The target was the response regulatory domain-containing protein from the Patescibacteria group.

Target sequence: MKVLIIEDDLFFQKFYSTKLTEVGFTADVASDGEQGIAKAREFMPDLIILDIIMPKRDGFGFLEDVAQDEGLKKIPILVFSTLGQEQDVQKALSLGAVGYVNKTFFDFDKLKERIEEAIKAKRP

Starting nanobody (VHH) binder, numbered sequentially along the chain: EVQLVESGGGLVQPGRSLTLSCAASGFTVRLKLLGWYRQAPGKQRELVAAIFIRNTMYADSVKGRFTISRDNAKNSIYLQMNSLRPEDTALYYCARSVKERGEPSYHYWGQGTQVTVSS

Modelled complex:
Amino acid sequence: MKVLIIEDDLFFQKFYSTKLTEVGFTADVASDGEQGIAKAREFMPDLIILDIIMPKRDGFGFLEDVAQDEGLKKIPILVFSTLGQEQDVQKALSLGAVGYVNKTFFDFDKLKERIEEAIKAKRP
Amino acid sequence: EVQLVESGGGLVQPGRSLTLSCAASGFTVRLKLLGWYRQAPGKQRELVAAIFIRNTMYADSVKGRFTISRDNAKNSIYLQMNSLRPEDTALYYCARSVKERGEPSYHYWGQGTQVTVSS
Repeated sequence: MKVLIIEDDLFFQKFYSTKLTEVGFTADVASDGEQGIAKAREFMPDLIILDIIMPKRDGFGFLEDVAQDEGLKKIPILVFSTLGQEQDVQKALSLGAVGYVNKTFFDFDKLKERIEEAIKAKRP
Repeated sequence: EVQLVESGGGLVQPGRSLTLSCAASGFTVRLKLLGWYRQAPGKQRELVAAIFIRNTMYADSVKGRFTISRDNAKNSIYLQMNSLRPEDTALYYCARSVKERGEPSYHYWGQGTQVTVSS
């Protein structure tokens, strides 16, 4: 199973990729929403982990761009962010995210289960 | 002023143990993403261990040998290094990740503490 991580912070990038590799996933990283689109096309992931706070093209911009791309819009997108306000959550969901996780409170030992849940939620 | 000050490095024989300390000032270590990086001569800096609230991660090369911990009362993080090998020889840095809306992510770095493992 392939997961693309769209996250500008190298610390979090490594944190995610290490946790994903521990559970047998193949991971790739992108550092902003623009690189995220290019990487999604190249990698064709089964799921995208998306941070909202990023330079250049932020996570909301990424969601908007994916919604306009017929090849990419089917890929489930699970937002992981420190932003926890209801308006941020609702905005992400309205733009097509399948879920929103506040990473401040998330137990990363549950990451595999959350990803599998998100993939199931996207497929009818 | 944000500062990270590492200590505890030194010269040790293979198989021995060493504990590194990182004292933080200008912020509290609770609820922060902090970690230990190392840079060996001629190599790129690599993340060794990280702690984020209750979550920890370790580079494959140190799993089972190194343990990261946090002491909120002393405003510090630690790296317990057991079963040291010559390939663990490096300058070890404490780092904190900062992520704020509207800005690129960045890190605060300490000055580093040297660990040398040799016979």

No experimental data stand behind these structures or binding outcomes; all are predictions.

Predicted affinity for the p.Ala50Ser + p.Glu103Arg design stayed about the same as for the starting binder, which remained the current lead. In CDR2, Ala50 had grazed target Phe15, whereas serine rested against target Phe11. In CDR3, Glu103 had no stable partner, and arginine only brushed target Ile53. Elsewhere, binder Asn55 lost its hydrogen bonds to the target backbone, at no apparent net cost.

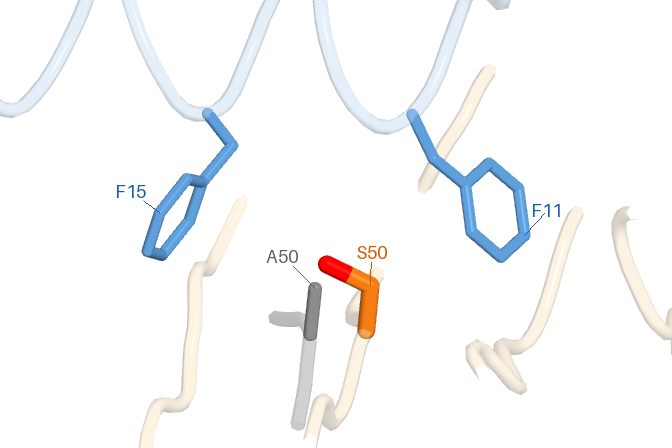
The p.Ala50Ser swap, with the old side chain in gray, the new one in orange, and target Phe11 and Phe15 in blue. In every panel, a dashed line is a polar contact in that particular model; the text follows the consensus of the predictions, so the two can differ.

The p.Arg54Lys + p.Ser105Arg change hurt predicted binding. Arg54 in CDR2 had lain against target Asp107, while Ser105 in CDR3 had hydrogen-bonded to target Asp8 and touched Asp9. The variant could not be placed reliably on the target. Arginine might seem suited to these acidic neighbors, but it may have been too long to reproduce serine's close hydrogen bonding.

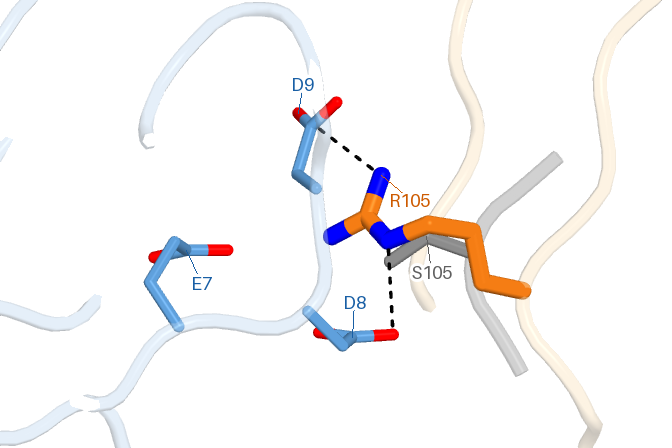
The p.Ser105Arg swap beside target Glu7, Asp8 and Asp9.

The p.Ser97His + p.Arg101Asn design gave roughly the predicted affinity of the current lead and was not carried forward. In CDR3, His97 preserved serine's hydrogen bond to target Asp9 and its contact with Phe11. Asn101 exchanged arginine's salt bridge to target Asp88 and contact with Leu83 for a hydrogen bond to Thr82 and contact with Ile53, suggesting that the salt bridge was replaceable.

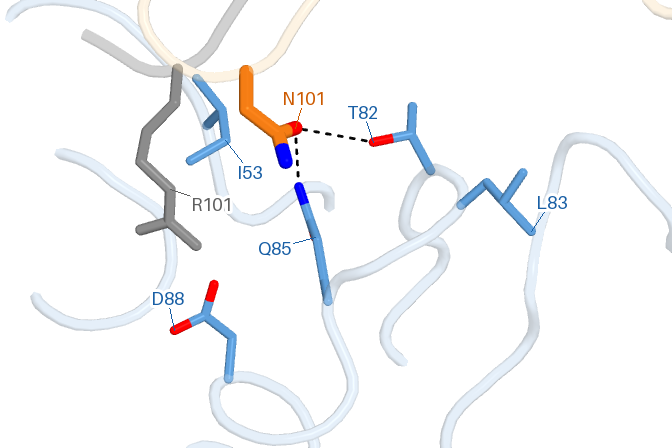
The p.Arg101Asn swap among target Ile53, Thr82, Leu83 and Asp88.

On the modelled evidence, p.Leu34Trp + p.Lys99Asn was a large loss for binding. Leu34 in CDR1 had only skimmed target Phe11. Lys99 in CDR3, however, had formed salt bridges with target Glu7, Asp8 and Asp51 and a hydrogen bond to the backbone of target Ile53. No dependable complex emerged, plausibly because short, neutral asparagine could not satisfy this acidic cluster, although the bulky tryptophan may have contributed.

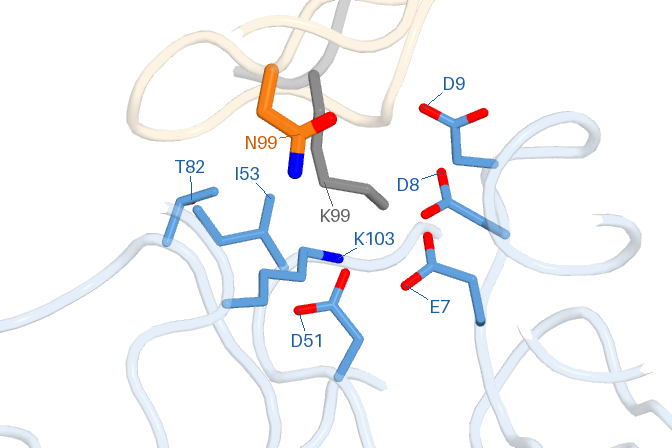
The p.Lys99Asn swap with target Glu7, Asp8, Asp51 and Ile53.

The p.Phe52Tyr + p.Thr56Asn + p.Met57Gly design was evaluated for binding, and the prediction was unfavorable. Within CDR2, Phe52 had contacted target Phe12, Lys103 and Thr104, the Thr56 backbone had hydrogen-bonded to target Lys19, and Met57 had covered target Lys14, Phe15 and Thr18. The new arrangement was uncertain. Glycine would remove the methionine's packing, and tyrosine would add a hydroxyl that needs a partner.

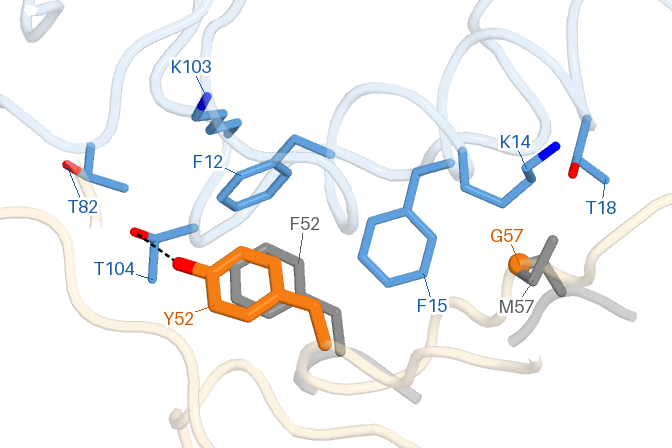
The p.Phe52Tyr + p.Met57Gly swaps with target Phe12, Phe15, Thr18 and Thr104.

With p.Leu34Phe + p.Ser105His, the modelled association with the target seemed to deteriorate. Both swaps introduced rings, one at the edge of target Phe11 and one where serine had hydrogen-bonded to target Asp8. Their contacts could not be assigned. Together with the earlier arginine, the result suggested that binder position 105 favored a small side chain, though neither design isolated it.

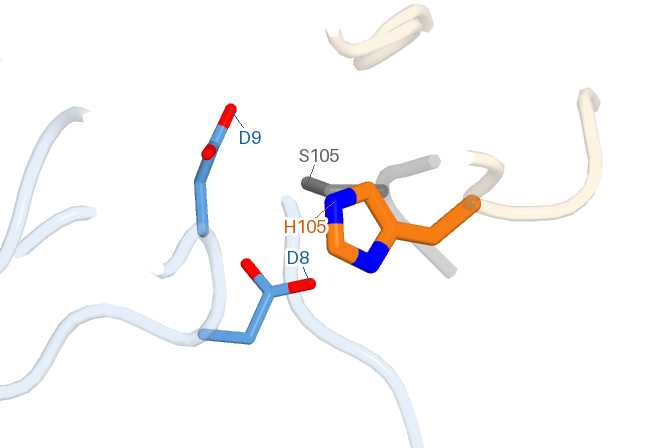
The p.Ser105His swap beside target Asp8 and Asp9.

Predicted affinity for the p.Asn55Arg + p.Gly102Tyr + p.His107Gly design fell sharply. Binder Asn55 had nestled against target Phe15 and Phe108 and hydrogen-bonded to the backbone of Phe106 and Phe108. In CDR3, His107 had touched target Phe11, while Gly102 had no lasting contact. Without a trustworthy structure, crowding by arginine could not be distinguished from altered loop flexibility as one glycine left and another arrived.

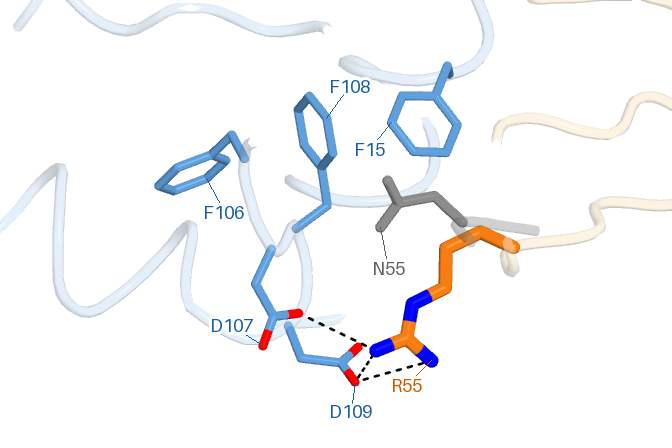
The p.Asn55Arg swap with target Phe15, Phe106 and Phe108.

The p.Met57Gln + p.Lys99Met change hurt predicted binding severely and left the binder's placement unresolved. Methionine approximates lysine's length but offers no charge to target Glu7, Asp8 and Asp51, so shape alone was probably insufficient at binder position 99. Glutamine also made position 57 more polar where it had met target Phe15.

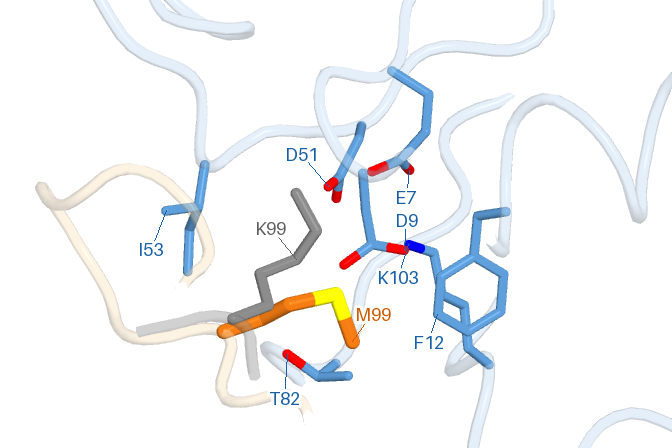
The p.Lys99Met swap with target Glu7, Phe12 and Asp51.

The p.Lys99His + p.His107Lys design gave a loss in predicted affinity, with no well-defined complex. Histidine is shorter than lysine and mostly uncharged at neutral pH, making it a doubtful partner for the target's acidic cluster. A lysine at binder position 107, where histidine had met target Phe11, evidently did not make up the difference.

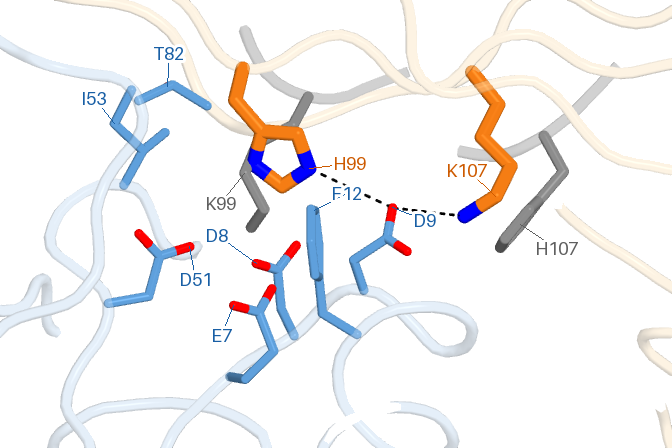
The p.Lys99His + p.His107Lys swaps with target Glu7, Asp8, Asp9 and Asp51.

As modelled, p.Gly35Ser + p.Lys99Tyr was a major loss for binding. Gly35 in CDR1 had been in marginal contact with target Phe11 and may have had little room for a side chain. Tyrosine could not supply the salt bridges of binder Lys99. Both explanations remained tentative because the new contacts were undetermined.

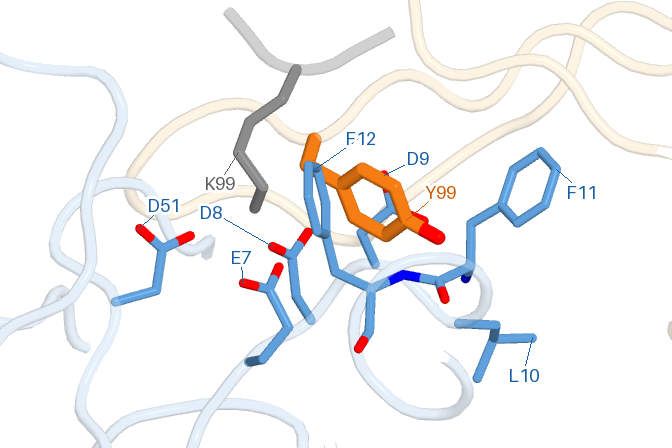
The p.Lys99Tyr swap, laid onto the earlier design's pose, with target Glu7, Asp8 and Asp51.

When p.Leu34Trp + p.Met57Gln + p.Lys99Phe was evaluated, the binding prediction was strongly unfavorable. No credible binding mode was found. Phenylalanine put a nonpolar ring where lysine had paired with the target's carboxylates. The accompanying swaps had appeared only alongside replacements of binder Lys99, so their own costs were unknown.

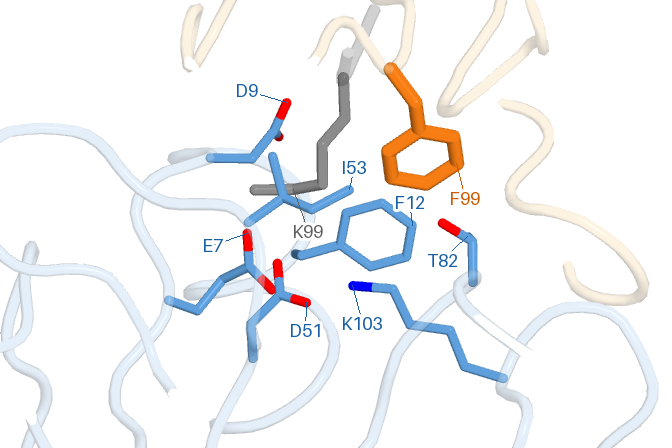
The p.Lys99Phe swap with target Glu7, Phe12, Asp51 and Ile53.

With p.Asn55Tyr + p.Pro104His, the predicted association seemed to hold, and the current lead was kept. Binder Tyr55 still met target Phe15 and Phe108 and hydrogen-bonded to the Phe108 backbone, though no longer to Phe106. In CDR3, His104 lay against target Pro55 as proline had. The binder shifted, and its framework Lys63 lost a salt bridge to target Glu22, but new contacts from binder Phe52 and Met57 to target Phe11 may have compensated.

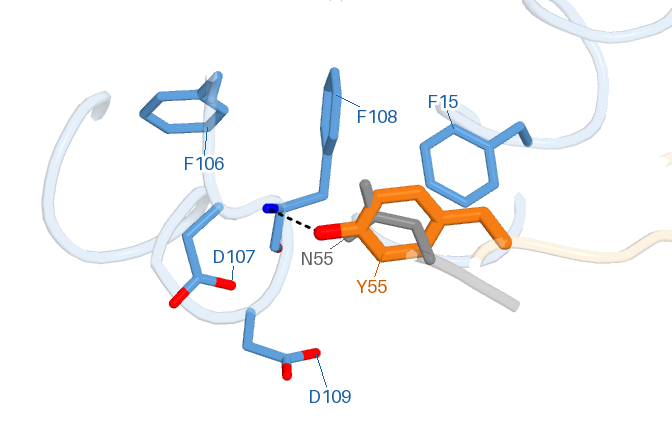
The p.Asn55Tyr swap with target Phe15, Phe106 and Phe108.

Predicted affinity for the p.Gly35Val + p.Arg101Ile design dropped steeply, and its interface could not be established. Isoleucine could not form arginine's salt bridge to target Asp88, but the Asn101 design had tolerated that loss. Likelier causes were a branched, nonpolar residue at binder position 101 or crowding by Val35 near target Phe11.

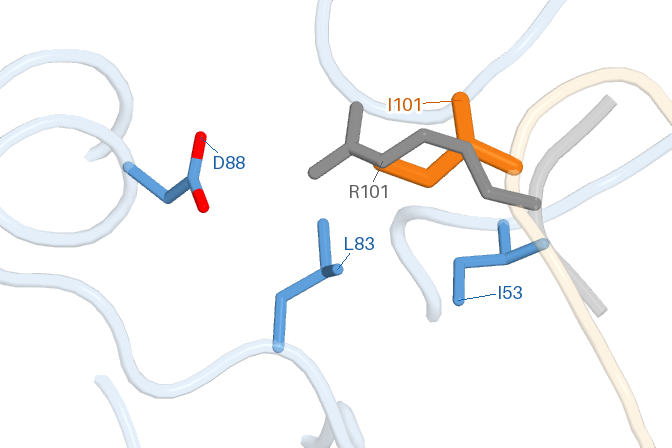
The p.Arg101Ile swap with target Ile53, Leu83 and Asp88.

The p.Ala50Trp + p.Met57Arg change greatly weakened predicted binding. Both original CDR2 residues had bordered target Phe15. Although the resulting geometry was unreliable, tryptophan may have overfilled the space left by alanine, and arginine would have brought positive charge toward target Lys14 and Lys19.

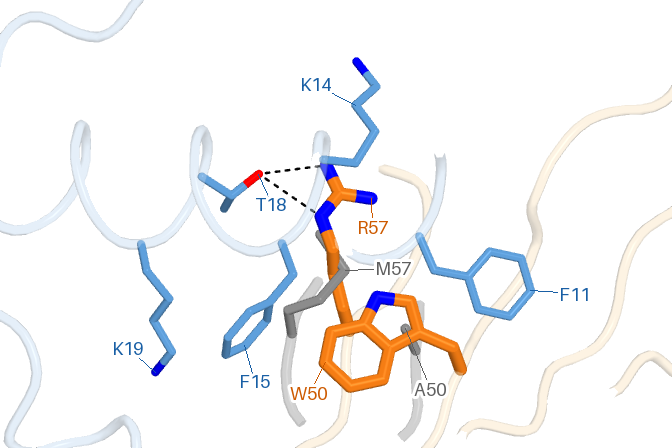
The p.Ala50Trp + p.Met57Arg swaps with target Phe11, Lys14, Phe15 and Lys19.

The p.Ile53Asn + p.Asn55Asp design gave a gain in predicted affinity and became the current lead. In CDR2, Ile53 had rested on target Thr104, whereas asparagine only brushed Thr104 and Phe105. Binder Asp55 kept the contact and backbone hydrogen bond with target Phe108 but sat near the like charges of Asp107 and Asp109. These local changes did not explain the gain. It may have come from new packing elsewhere, of binder Leu31 against target Thr104 and Phe105 and binder Phe52 against target Phe108.

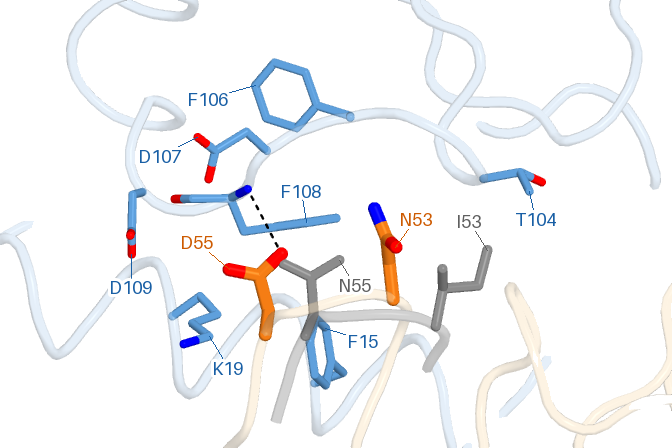
The p.Ile53Asn + p.Asn55Asp swaps with target Thr104, Asp107, Phe108 and Asp109.

Judged against this new lead, p.Lys99Pro + p.Ser105Thr was a large loss for predicted binding. Binder Lys99 had still bridged the target's acidic cluster, and Ser105 had still hydrogen-bonded to target Asp8. No reliable structure resulted. Proline removed the charge and probably constrained CDR3, obscuring any effect of the milder threonine swap.

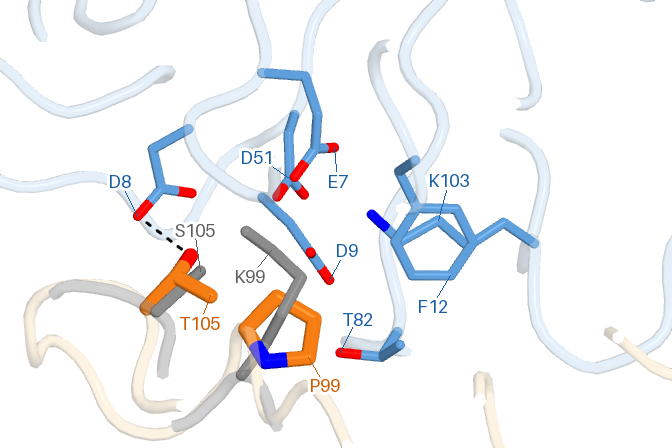
The p.Lys99Pro + p.Ser105Thr swaps with target Glu7, Asp8, Asp9 and Asp51.

The p.Thr56Phe + p.Ser97Lys design was evaluated, and the computed effect on binding was highly unfavorable. Binder Thr56 had engaged target Lys19 through its backbone, while Ser97 had hydrogen-bonded to target Asp9 and touched Phe11 and Phe12. The new contacts were unclear. Because histidine had been tolerated at position 97, size alone seemed an inadequate explanation. Lysine's charge beside the aromatic rings, or disturbance of CDR2 by phenylalanine, may have mattered.

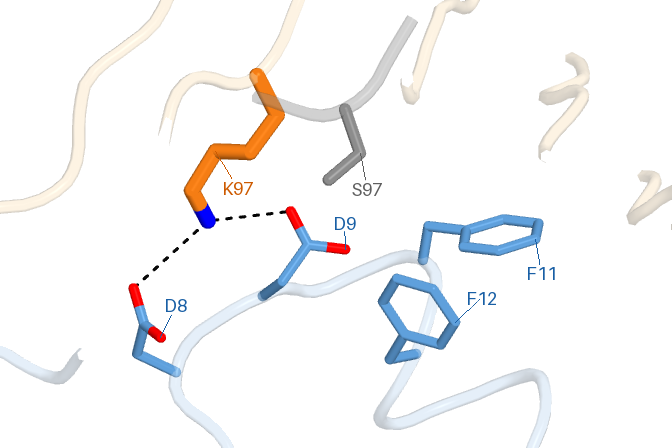
The p.Ser97Lys swap with target Asp9, Phe11 and Phe12.

With p.Leu31Gly + p.Leu33Pro + p.Glu100Arg, the predicted association improved greatly, and this design became the current lead. In CDR1, Gly31 gave up leucine's contacts with target Thr104 and Phe105, and Pro33 retained target Phe11 and Phe12 but not Phe15. In CDR3, Arg100 merely grazed target Ile53, as glutamate had. Packing around target Phe11 rearranged, with binder Phe52 gaining contact and Tyr37 and His107 losing it. The contacts did not account for so large a gain. Proline may have stiffened CDR1, and the charge reversal may have suited the nearby acidic surface, but no swap was tested alone.

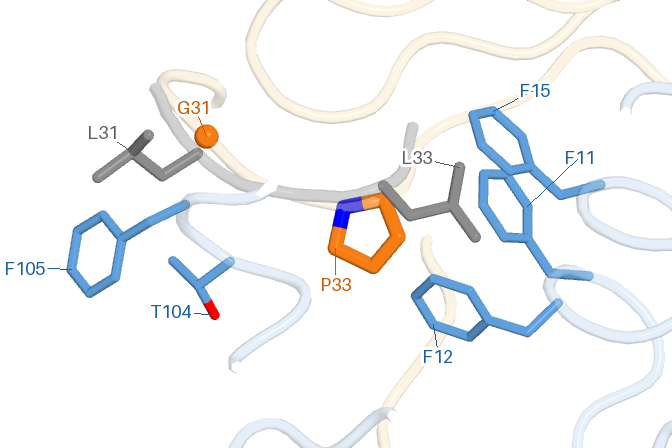
The p.Leu31Gly + p.Leu33Pro swaps with target Phe11, Phe12, Phe15, Thr104 and Phe105.

The best design overall carried p.Leu31Gly + p.Leu33Pro + p.Ile53Asn + p.Asn55Asp + p.Glu100Arg. Its interface was modelled with confidence, and its predicted binding was far better than that of the starting binder.

Final sequence: EVQLVESGGGLVQPGRSLTLSCAASGFTVRGKPLGWYRQAPGKQRELVAAIFNRDTMYADSVKGRFTISRDNAKNSIYLQMNSLRPEDTALYYCARSVKRRGEPSYHYWGQGTQVTVSS

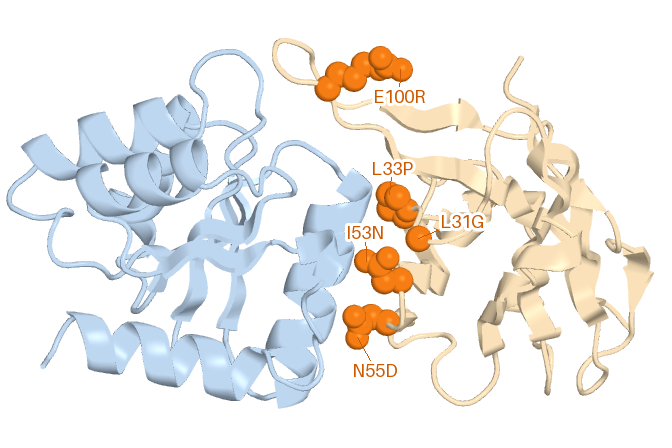
The whole final complex, with the target in pale blue, the binder in pale orange and the side chains that differ from the start as orange spheres.

Taken together, the predictions favored a binder that served both an acidic cluster and an aromatic surface. A long, positive Lys99 paired with target Glu7, Asp8 and Asp51, supported by small, polar Ser105 and Ser97 hydrogen-bonding to target Asp8 and Asp9, respectively. Nonpolar binder residues Pro33, Leu47, Ala50, Phe52 and Met57 covered the patch formed by target Phe11, Phe12 and Phe15. In CDR2, polar Asn53 and Asp55 hydrogen-bonded to the target backbone at Thr104 and Phe108. The largest predicted gain came with Gly31, Pro33 and Arg100 as a set.

The predictions disfavored every design that replaced binder Lys99 or Ser105, enlarged Leu34 or Gly35, or exchanged Met57 for glycine or a polar residue. Designs with tryptophan at position 50, arginine at 55 or lysine at 97 also fared poorly, so added positive charge was not a general remedy. Because the swaps always came in combinations, these preferences remained inferences, and keeping lysine at position 99 was the best supported.